# Fitting an antibody to an exposed strand and a neighbouring helix

An exposed strand poses a double chemical problem: its backbone offers hydrogen bonds in a fixed geometry, while its side chains mix polar and oily groups. Here such a strand lies near a helix and leads into a charged loop, on a DNA-binding protein from Microbacteriaceae. Every structure and outcome below comes from computation, with no laboratory measurement behind it.

Target sequence: MSTTVTLDRLTYPVTEVIRISGLSRSEVYRRVKTGDLDSIRVGAKSGKIAVPAAALAKLLNGTTND

Starting antibody Fv: VH: QVQLQESGPGLVKPSETLSLTCTVSGGSHSISNLYLGWIRQPPGKGLEWIGSIAGGDNTNYNPSLKSRVTISVDTSKNQFSLKMNSMTAADTAVYYCARLMLVLIFSDGPQLSFALQYWGQGTLVTVSS VL: QSALTQPPSVSGAPGQRVAISCTGSSADSGDDIVAHWYQQLPRTAPKLLIYGNSNRPSGVPDRFSGSQSGTSASLVITGLQPEDEADYFCQSDLGGGTIRVFGTGTKVTVL

The two are predicted to dock like this:
């Protein structure tokens, strides 16, 4: 049994990560904070968080396979 | 809906440089956050990958064409371009731009591959004196 | 770069089943193939038909199906229709997703 995921962008805002993964907003931010979900800042030091496609894919693999 | 449209000259002289532009429309995302590519097809023949660009500057080229090919993005116009130097008759083909999609398969470990999700209509480029 | 091998042509009568194979070179890898399939109607651009071996994009009829076994993939058309007469290409990647490699192409003829 295999699971297929498609990602057509390089990075995703947290709002999209919440929608795609089904995790709560607080859980997504927790994983970002702990480093369990790789992310980058866009813009200044306090800029918006963006999640690279590879990191989102890794998250989804753990979510769908669990 | 996402649309891609190639534009550029249909006739190129031997040894000259081909310059094509692809306009990406119908999406809500910056072209610099997309995976984009160029493909060609000689008349009556199969498909050949030329190269891709991601993030506005991360290029990957077919090794057989790499010395002659440059792909670049103009985010202000939602366009990306193909330049191919030293054209010959063997380069006569329909040239397509495309938007790529990363496909991940999870089974006994992740497998990944890019699919060409959306294609332009194509433009014939003839190399003739 | 290795091309993916497909039969040059297949044919069938309306309503019949046809299958198209797509095989990677044994010299390139023993890894399972991840194949995508494109339909190219005469004088038109290719259109994504199947991705990730077996997934249909929205709008693709369920008489098109894909599968994979080892380094080979297969596209099956059941209930063959006259509008299915086209060229079909498989495609996969090499180099960890940096190089797209197309199959040699298969012309489907509806008799």
């Amino acid at each position: 049994m295999s699971t297929t995921v498609t990602l057509d962008r390089l990075t995703y805002p947290v709002t999209e990560v919440i929608r795609i993964s089904g995790l709560s907003r607080s859980e997504v931010y927790r994983r970002v904070k702990t480093g369990d979900l790789d992310s980058i800042r866009v813009g200044a030091k306090s800029g918006k968080i963006a999640v690279p496609a590879a990191a989102l894919a890794k998250l989804l693999n753990g979510t769908t396979n669990d | 809906q996402v649309q891609l449209q190639e534009s550029g000259p249909g006739l190129v002289k031997p040894s000259e440089t081909l310059s094509l532009t692809c306009t990406v429309s119908g999406g809500s995302h910056s072209i610099s956050n997309l995976y984009l590519g160029w493909i060609r097809q000689p008349p009556g023949k199969g498909l050949e990958w030329i190269g891709s660009i991601a993030g506005g500057d991360n290029t990957n080229y077919n090794p057989s064409l790499k010395s002659r090919v440059t792909i670049s993005v103009d985010t202000s116009k939602n366009q990306f371009s193909l330049k191919m130097n030293s054209m010959t008759a063997a380069d006569t083909a329909v040239y397509y731009c495309a938007r790529l999609m990363l496909v991940l398969i999870f089974s006994d470990g992740p497998q990944l591959s890019f699919a060409l999700q959306y294609w332009g209509q194509g433009t014939l480029v003839t190399v003739s004196s | 770069q290795s091309a993916l091998t497909q039969p040059p042509s297949v044919s069938g009568a309306p309503g019949q089943r046809v299958a198209i194979s797509c095989t990677g070179s044994s010299a390139d890898s023993g890894d399972d193939i991840v194949a995508h399939w494109y339909q190219q109607l005469p004088r038109t651009a290719p259109k994504l038909l199947i991705y990730g071996n077996s997934n249909r994009p929205s709008g693709v009829p369920d008489r098109f199906s894909g599968s994979q076994s080892g380094t080979s993939a297969s596209l099956v058309i059941t209930g063959l229709q006259p509008e299915d007469e086209a060229d079909y290409f498989c495609q996969s990647d090499l180099g960890g997703g940096t190089i797209r490699v197309f199959g040699t192409g298969t012309k489907v003829t509806v008799l």

Antibody residues are marked HC (heavy chain) or LC (light chain) and numbered sequentially along each chain. The parent is the best design so far.

At the start, HC L102, L104 and F106 in CDR-H3 pair backbone to backbone with target L7, V5 and T3. HC R99 forms a salt bridge with target D8, and CDR-H1 meets the target loop from D8 to T11.

## Trial 1: HC V103L and F106W

Both replacements enlarge CDR-H3 side chains. HC V103 only grazes target T4, V5 and T6, while HC F106 rests against target V5, A57 and N61. Gain, loss or no change?

Result: A large predicted loss. The variant has no reliable pose, so its contacts cannot be read. Tryptophan may crowd the space between strand and helix, or leucine may support the extended backbone less well than valine. The two effects cannot be separated.

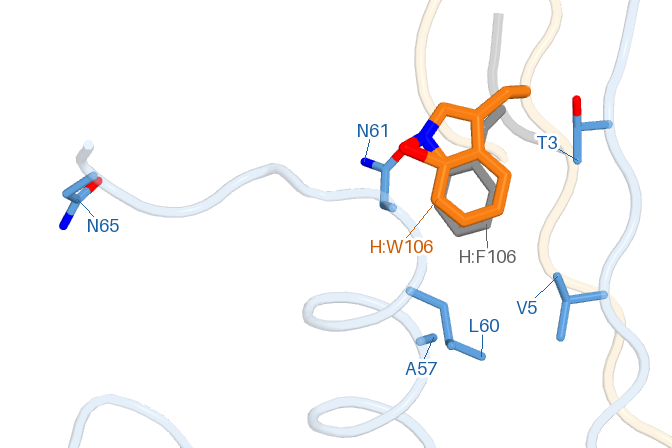
HC F106W near target V5, A57 and N61, with the old side chain gray, the new one orange and target residues blue. Here and below, any dashes link polar atoms that lie close in one sampled model; only those that persist from model to model count as bonds in the text.

## Trial 2: HC H29Q and N33M

In CDR-H1, HC H29 lies against target R9 and hydrogen-bonds to it. HC N33 bonds to target L10 and T11. What would you expect from replacing both?

Result: Expect weaker binding, and the parent stays. The complex cannot be modelled with confidence. Methionine cannot reproduce asparagine's side-chain hydrogen bonds, and glutamine lacks histidine's ring, so either replacement could be responsible.

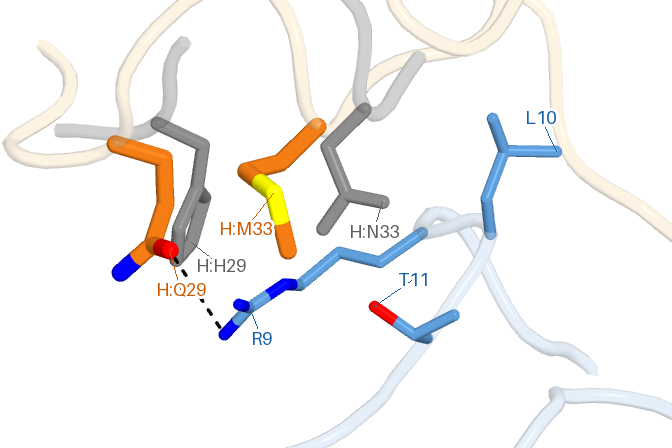
HC H29Q and N33M beside target R9, L10 and T11.

## Trial 3: HC Y35W

HC Y35, in CDR-H1, sits against target D8, R9 and L10. Would you expect tryptophan to destabilise the complex?

Result: No, the complex is predicted to be stabilised, and the variant becomes the parent. HC W35 keeps all three contacts and also reaches target A53. The broader ring probably buries more surface where loop and helix meet. This apparently outweighs losing a hydrogen bond from HC N33 to the target L10 backbone and the contact of HC M101 with target D8.

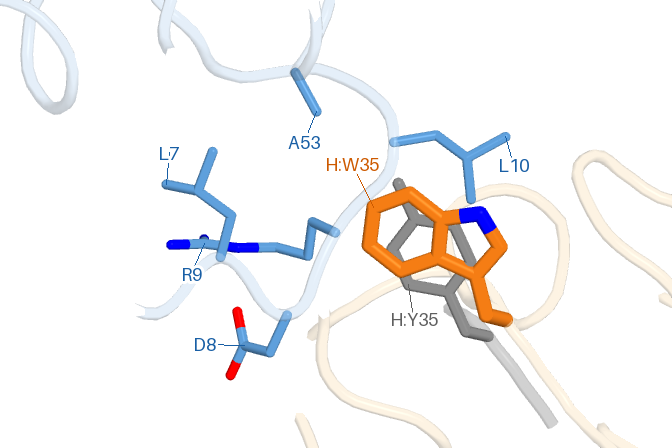
HC Y35W among target D8, R9, L10 and A53.

## Trial 4: HC I105V

HC I105, in CDR-H3, brushes target S2, T3 and T4. Weaker or stronger with valine?

Result: Neither, by prediction, so the parent is kept. Valine makes the same light contacts. Both residues are β-branched and suit a strand, and isoleucine's extra carbon seems to contribute little.

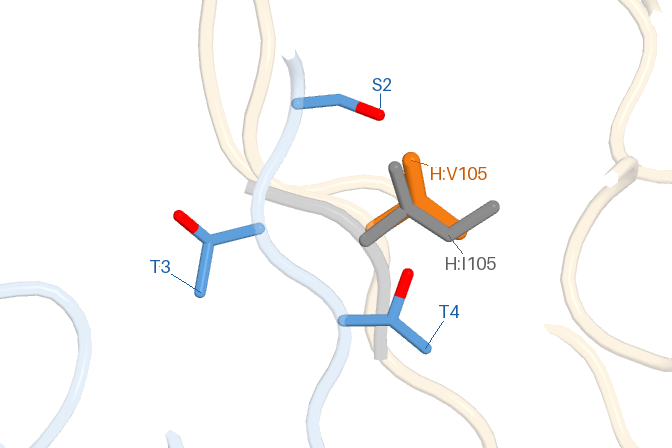
HC I105V alongside target S2, T3 and T4.

## Trial 5: HC W35V and F106Q

HC W35 covers target D8, R9, L10 and A53, and HC F106 now contacts target V5, L60 and N61. How would replacing both affect complex formation?

Result: Complex formation is predicted to be strongly disfavoured, and no dependable pose emerges. Valine is much smaller than tryptophan, and glutamine brings a polar amide to a largely oily patch. Lost ring packing is a plausible cause, though the blame cannot be divided.

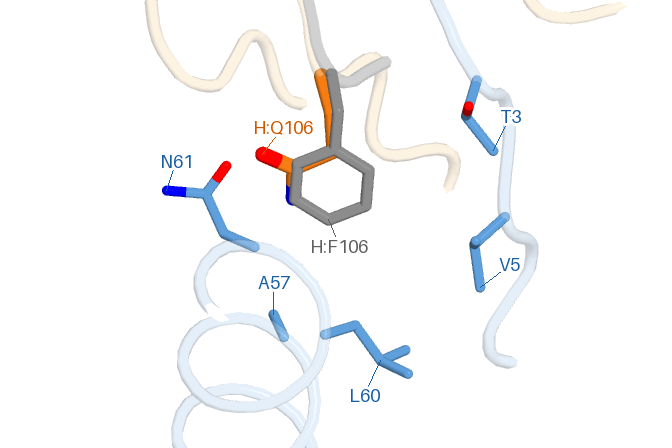
HC F106Q, laid onto the parent's pose, near target V5, L60 and N61.

## Trial 6: HC W35Q

Here only the tryptophan against target D8, R9, L10 and A53 changes. Statement: glutamine would impair recognition of the target. True?

Result: True, recognition is predicted to be severely impaired. The variant's placement is uncertain, but this time one replacement accounts for the loss. Taken with the tyrosine and tryptophan results, this suggests that the position needs a broad aromatic face, which a flexible amide cannot supply.

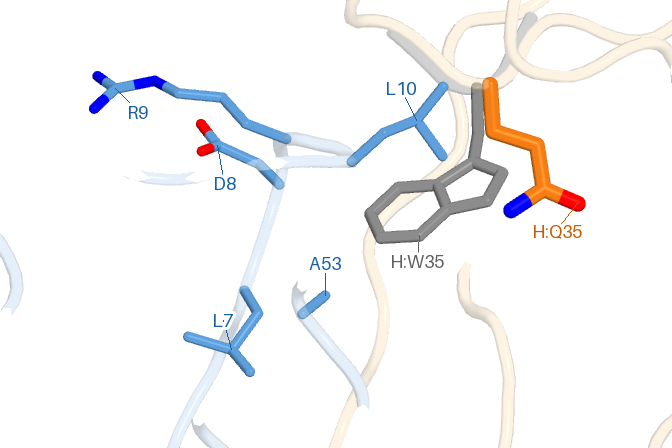
HC W35Q near target D8, R9, L10 and A53.

## Trial 7: HC S30P and G56S

Neither HC S30 in CDR-H1 nor HC G56 in CDR-H2 touches the target consistently. Gain, loss or no change?

Result: A predicted gain, and both replacements are carried forward. Neither new residue makes a steady contact, and LC Y51 loses its contact with target T4, so the contacts do not explain the gain. Both replacements restrict backbone freedom and might steady the loops, but neither can be credited alone.

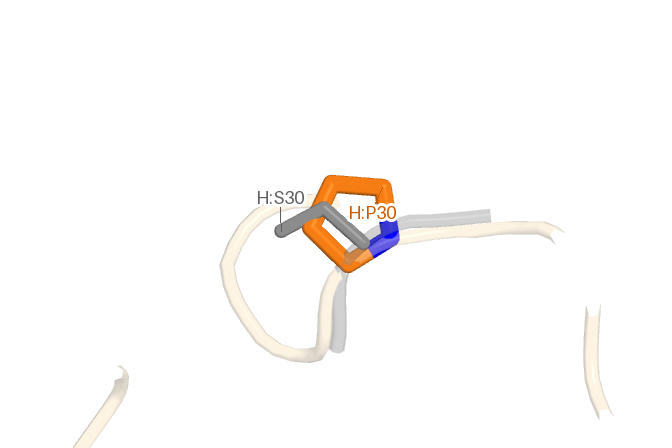
HC S30P, with no target residue close enough to draw.

## Trial 8: HC P110M

HC P110, in CDR-H3, touches the target helix at N61. What would you expect from methionine?

Result: Expect stronger binding, and this variant becomes the parent. HC M110 contacts both target A57 and N61, and LC Y51 regains target T4. The longer, flexible, nonpolar side chain probably covers helix surface beyond proline's reach.

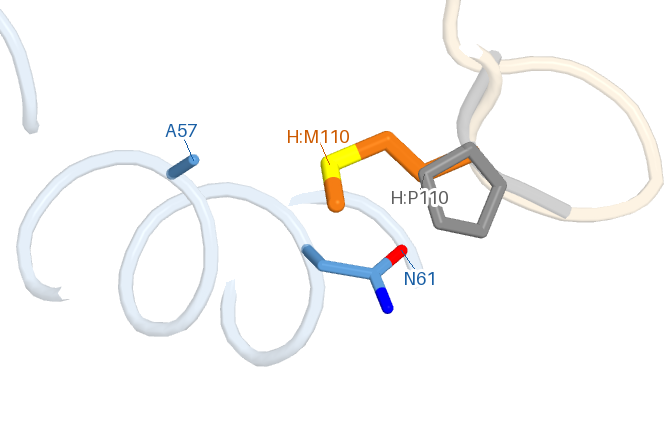
HC P110M beside target A57 and N61.

## Trial 9: HC I105V and LC D93S

HC I105 still skims target S2, T3 and T4, while LC D93 in CDR-L3 has no lasting target contact. Would this pair destabilise the complex?

Result: No, predicted stability stays about the same, and neither replacement is kept. Valine skims the same residues, LC S93 makes no steady contact, and HC F106 adds packing against target T3. The charge removed seems to matter little to this interface.

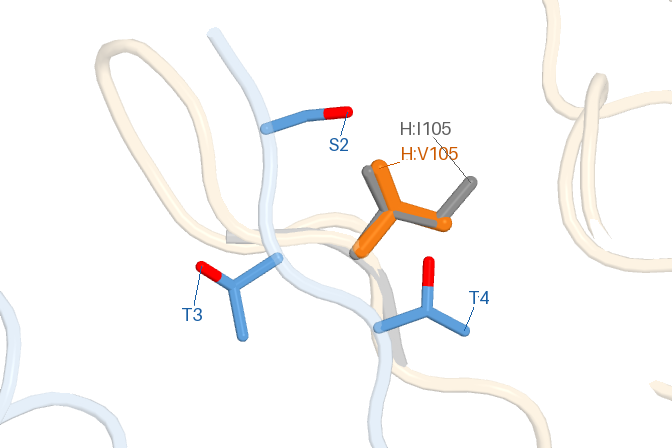
HC I105V next to target S2, T3 and T4.

## Trial 10: HC I105V

The isoleucine grazing target S2, T3 and T4 is now replaced alone in the current parent. Weaker or stronger?

Result: Neither is predicted, and the parent stands. Valine's contacts remain slight, while HC M101 picks up target D8 and HC F106 picks up target T3. Additional contacts in a model evidently need not mean a better design.

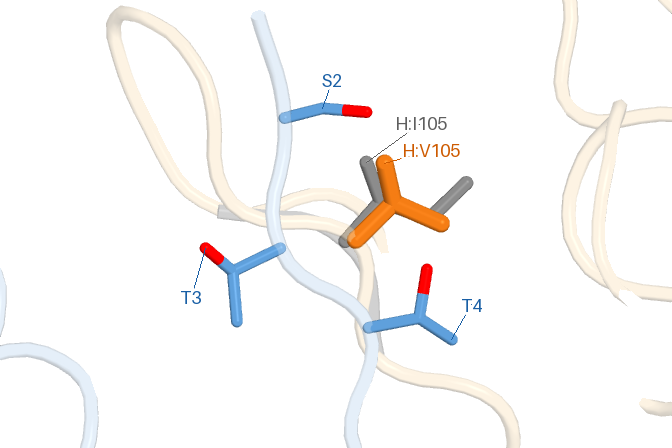
HC I105V and the target residues S2, T3 and T4.

## Trial 11: LC D31K and P57A

LC D31 in CDR-L1 and LC P57 in CDR-L2 both lack steady target contacts. How would a charge reversal and a proline removal affect complex formation?

Result: They are predicted to leave it essentially unaffected, and are not kept. Neither new residue engages the target, which probably explains the tolerance.

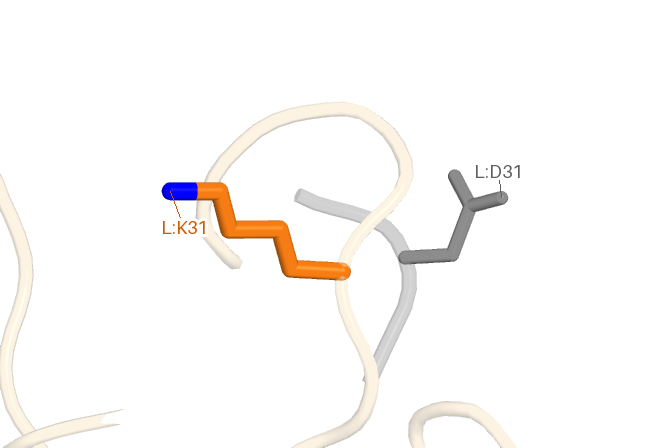
LC D31K, with no target residue near enough to show.

## Trial 12: HC L112E

HC L112 belongs to CDR-H3 but has no consistent target contact. Statement: glutamate here would impair recognition. True?

Result: Not true; predicted recognition holds about steady, and the parent is unchanged. Glutamate also makes no stable contact, so its charge presumably stays outside the interface.

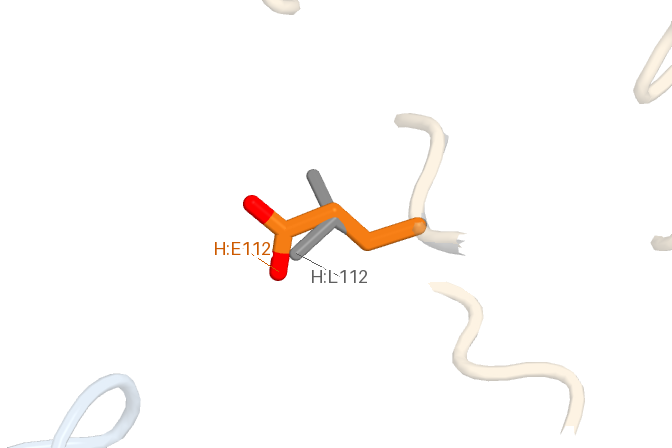
HC L112E, with no target residue within drawing range.

## Trial 13: HC L104P

HC L104, in CDR-H3, pairs with the backbone of target V5, and its side chain meets target V5, L7 and A57. Gain, loss or no change with proline?

Result: A large predicted loss. Proline still touches target V5 and A57, but the L7 contact and the backbone bond to V5 disappear. HC F106 also loses its backbone bond to target T3, and HC S107 loses target S2.

Proline has no backbone NH and fits poorly within a strand, so it probably breaks the pairing. New contacts of HC M101, L102 and M110 with target D8, A53 and K58, respectively, do not compensate.

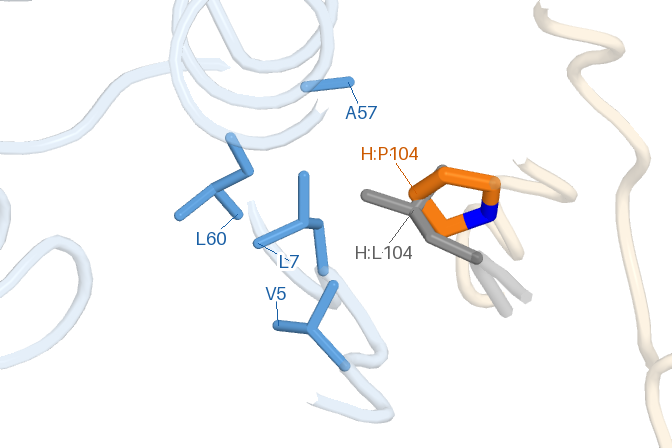
HC L104P near target V5, L7 and A57.

## Trial 14: LC T98K

LC T98, in CDR-L3, makes no regular contact with the target. What would you expect from lysine?

Result: Expect roughly unchanged binding, so the parent remains. Lysine finds no steady partner on the target, which likely leaves its charge with little to contribute.

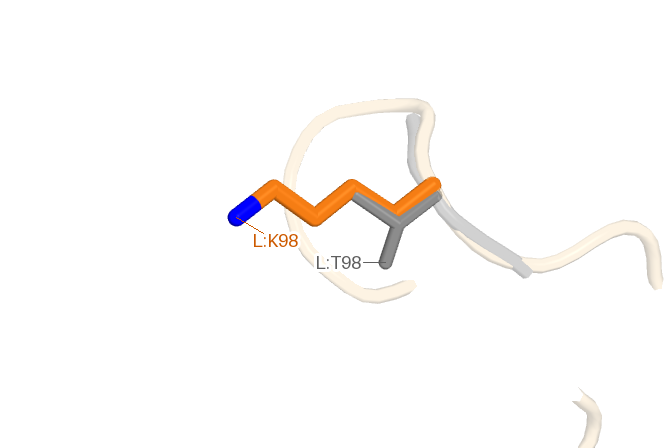
LC T98K, with no target residue close enough to appear.

## Trial 15: LC I33L

LC I33, in CDR-L1, has no persistent target contact. Would leucine destabilise the complex?

Result: No, predicted stability is about the same, and the replacement is not kept. Leucine also fails to engage the target, and it preserves the size and oiliness of the side chain.

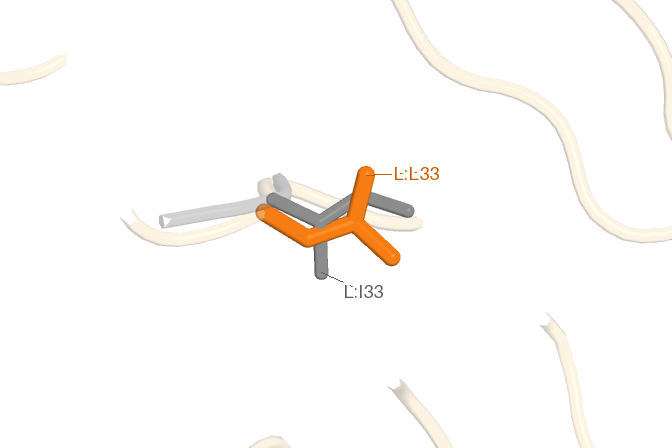
LC I33L, with no target residue nearby to draw.

## What the target asks of a binder

The best design comes from trial 8 and carries HC S30P, Y35W, G56S and P110M. Its interface is modelled with confidence, and it is predicted to bind far better than the starting antibody.

Final sequence: VH: QVQLQESGPGLVKPSETLSLTCTVSGGSHPISNLWLGWIRQPPGKGLEWIGSIAGSDNTNYNPSLKSRVTISVDTSKNQFSLKMNSMTAADTAVYYCARLMLVLIFSDGMQLSFALQYWGQGTLVTVSS VL: QSALTQPPSVSGAPGQRVAISCTGSSADSGDDIVAHWYQQLPRTAPKLLIYGNSNRPSGVPDRFSGSQSGTSASLVITGLQPEDEADYFCQSDLGGGTIRVFGTGTKVTVL

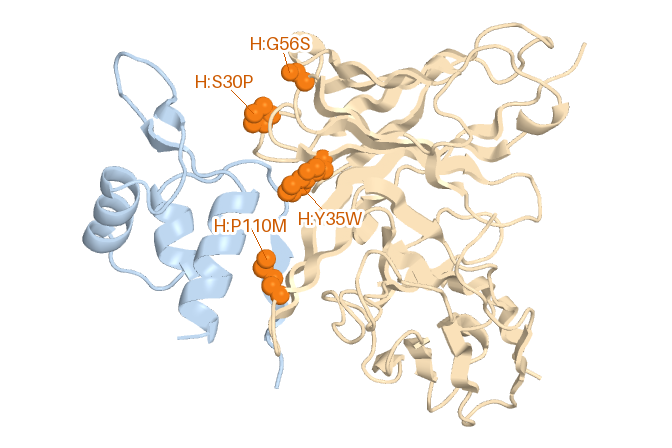
The final complex, with the target pale blue, the antibody pale orange and side chains that differ from the start as orange spheres.

The predictions favour a CDR-H3 that pairs with the target strand through HC L102, L104 and F106 while laying nonpolar side chains across strand and helix. HC F106 contacts target V5, L60, N61 and T64, and methionine is preferred to proline at HC 110, beside target A57 and N61.

At the target loop, they favour a large aromatic residue at HC 35, with tryptophan the best of those tried. The model also retains polar contacts from HC H29 to target R9, HC N33 to T11, HC R99 to D8 and LC N55 to T4, though none is tested alone. The HC P30 and S56 pair helps without steady contact, whereas valine at HC 105 and the other replacements outside the interface make little difference.

The clearest things to avoid are proline at HC 104 and glutamine at HC 35. Replacing HC F106, or the H29 and N33 pair, also looks risky, although that evidence comes only from double replacements.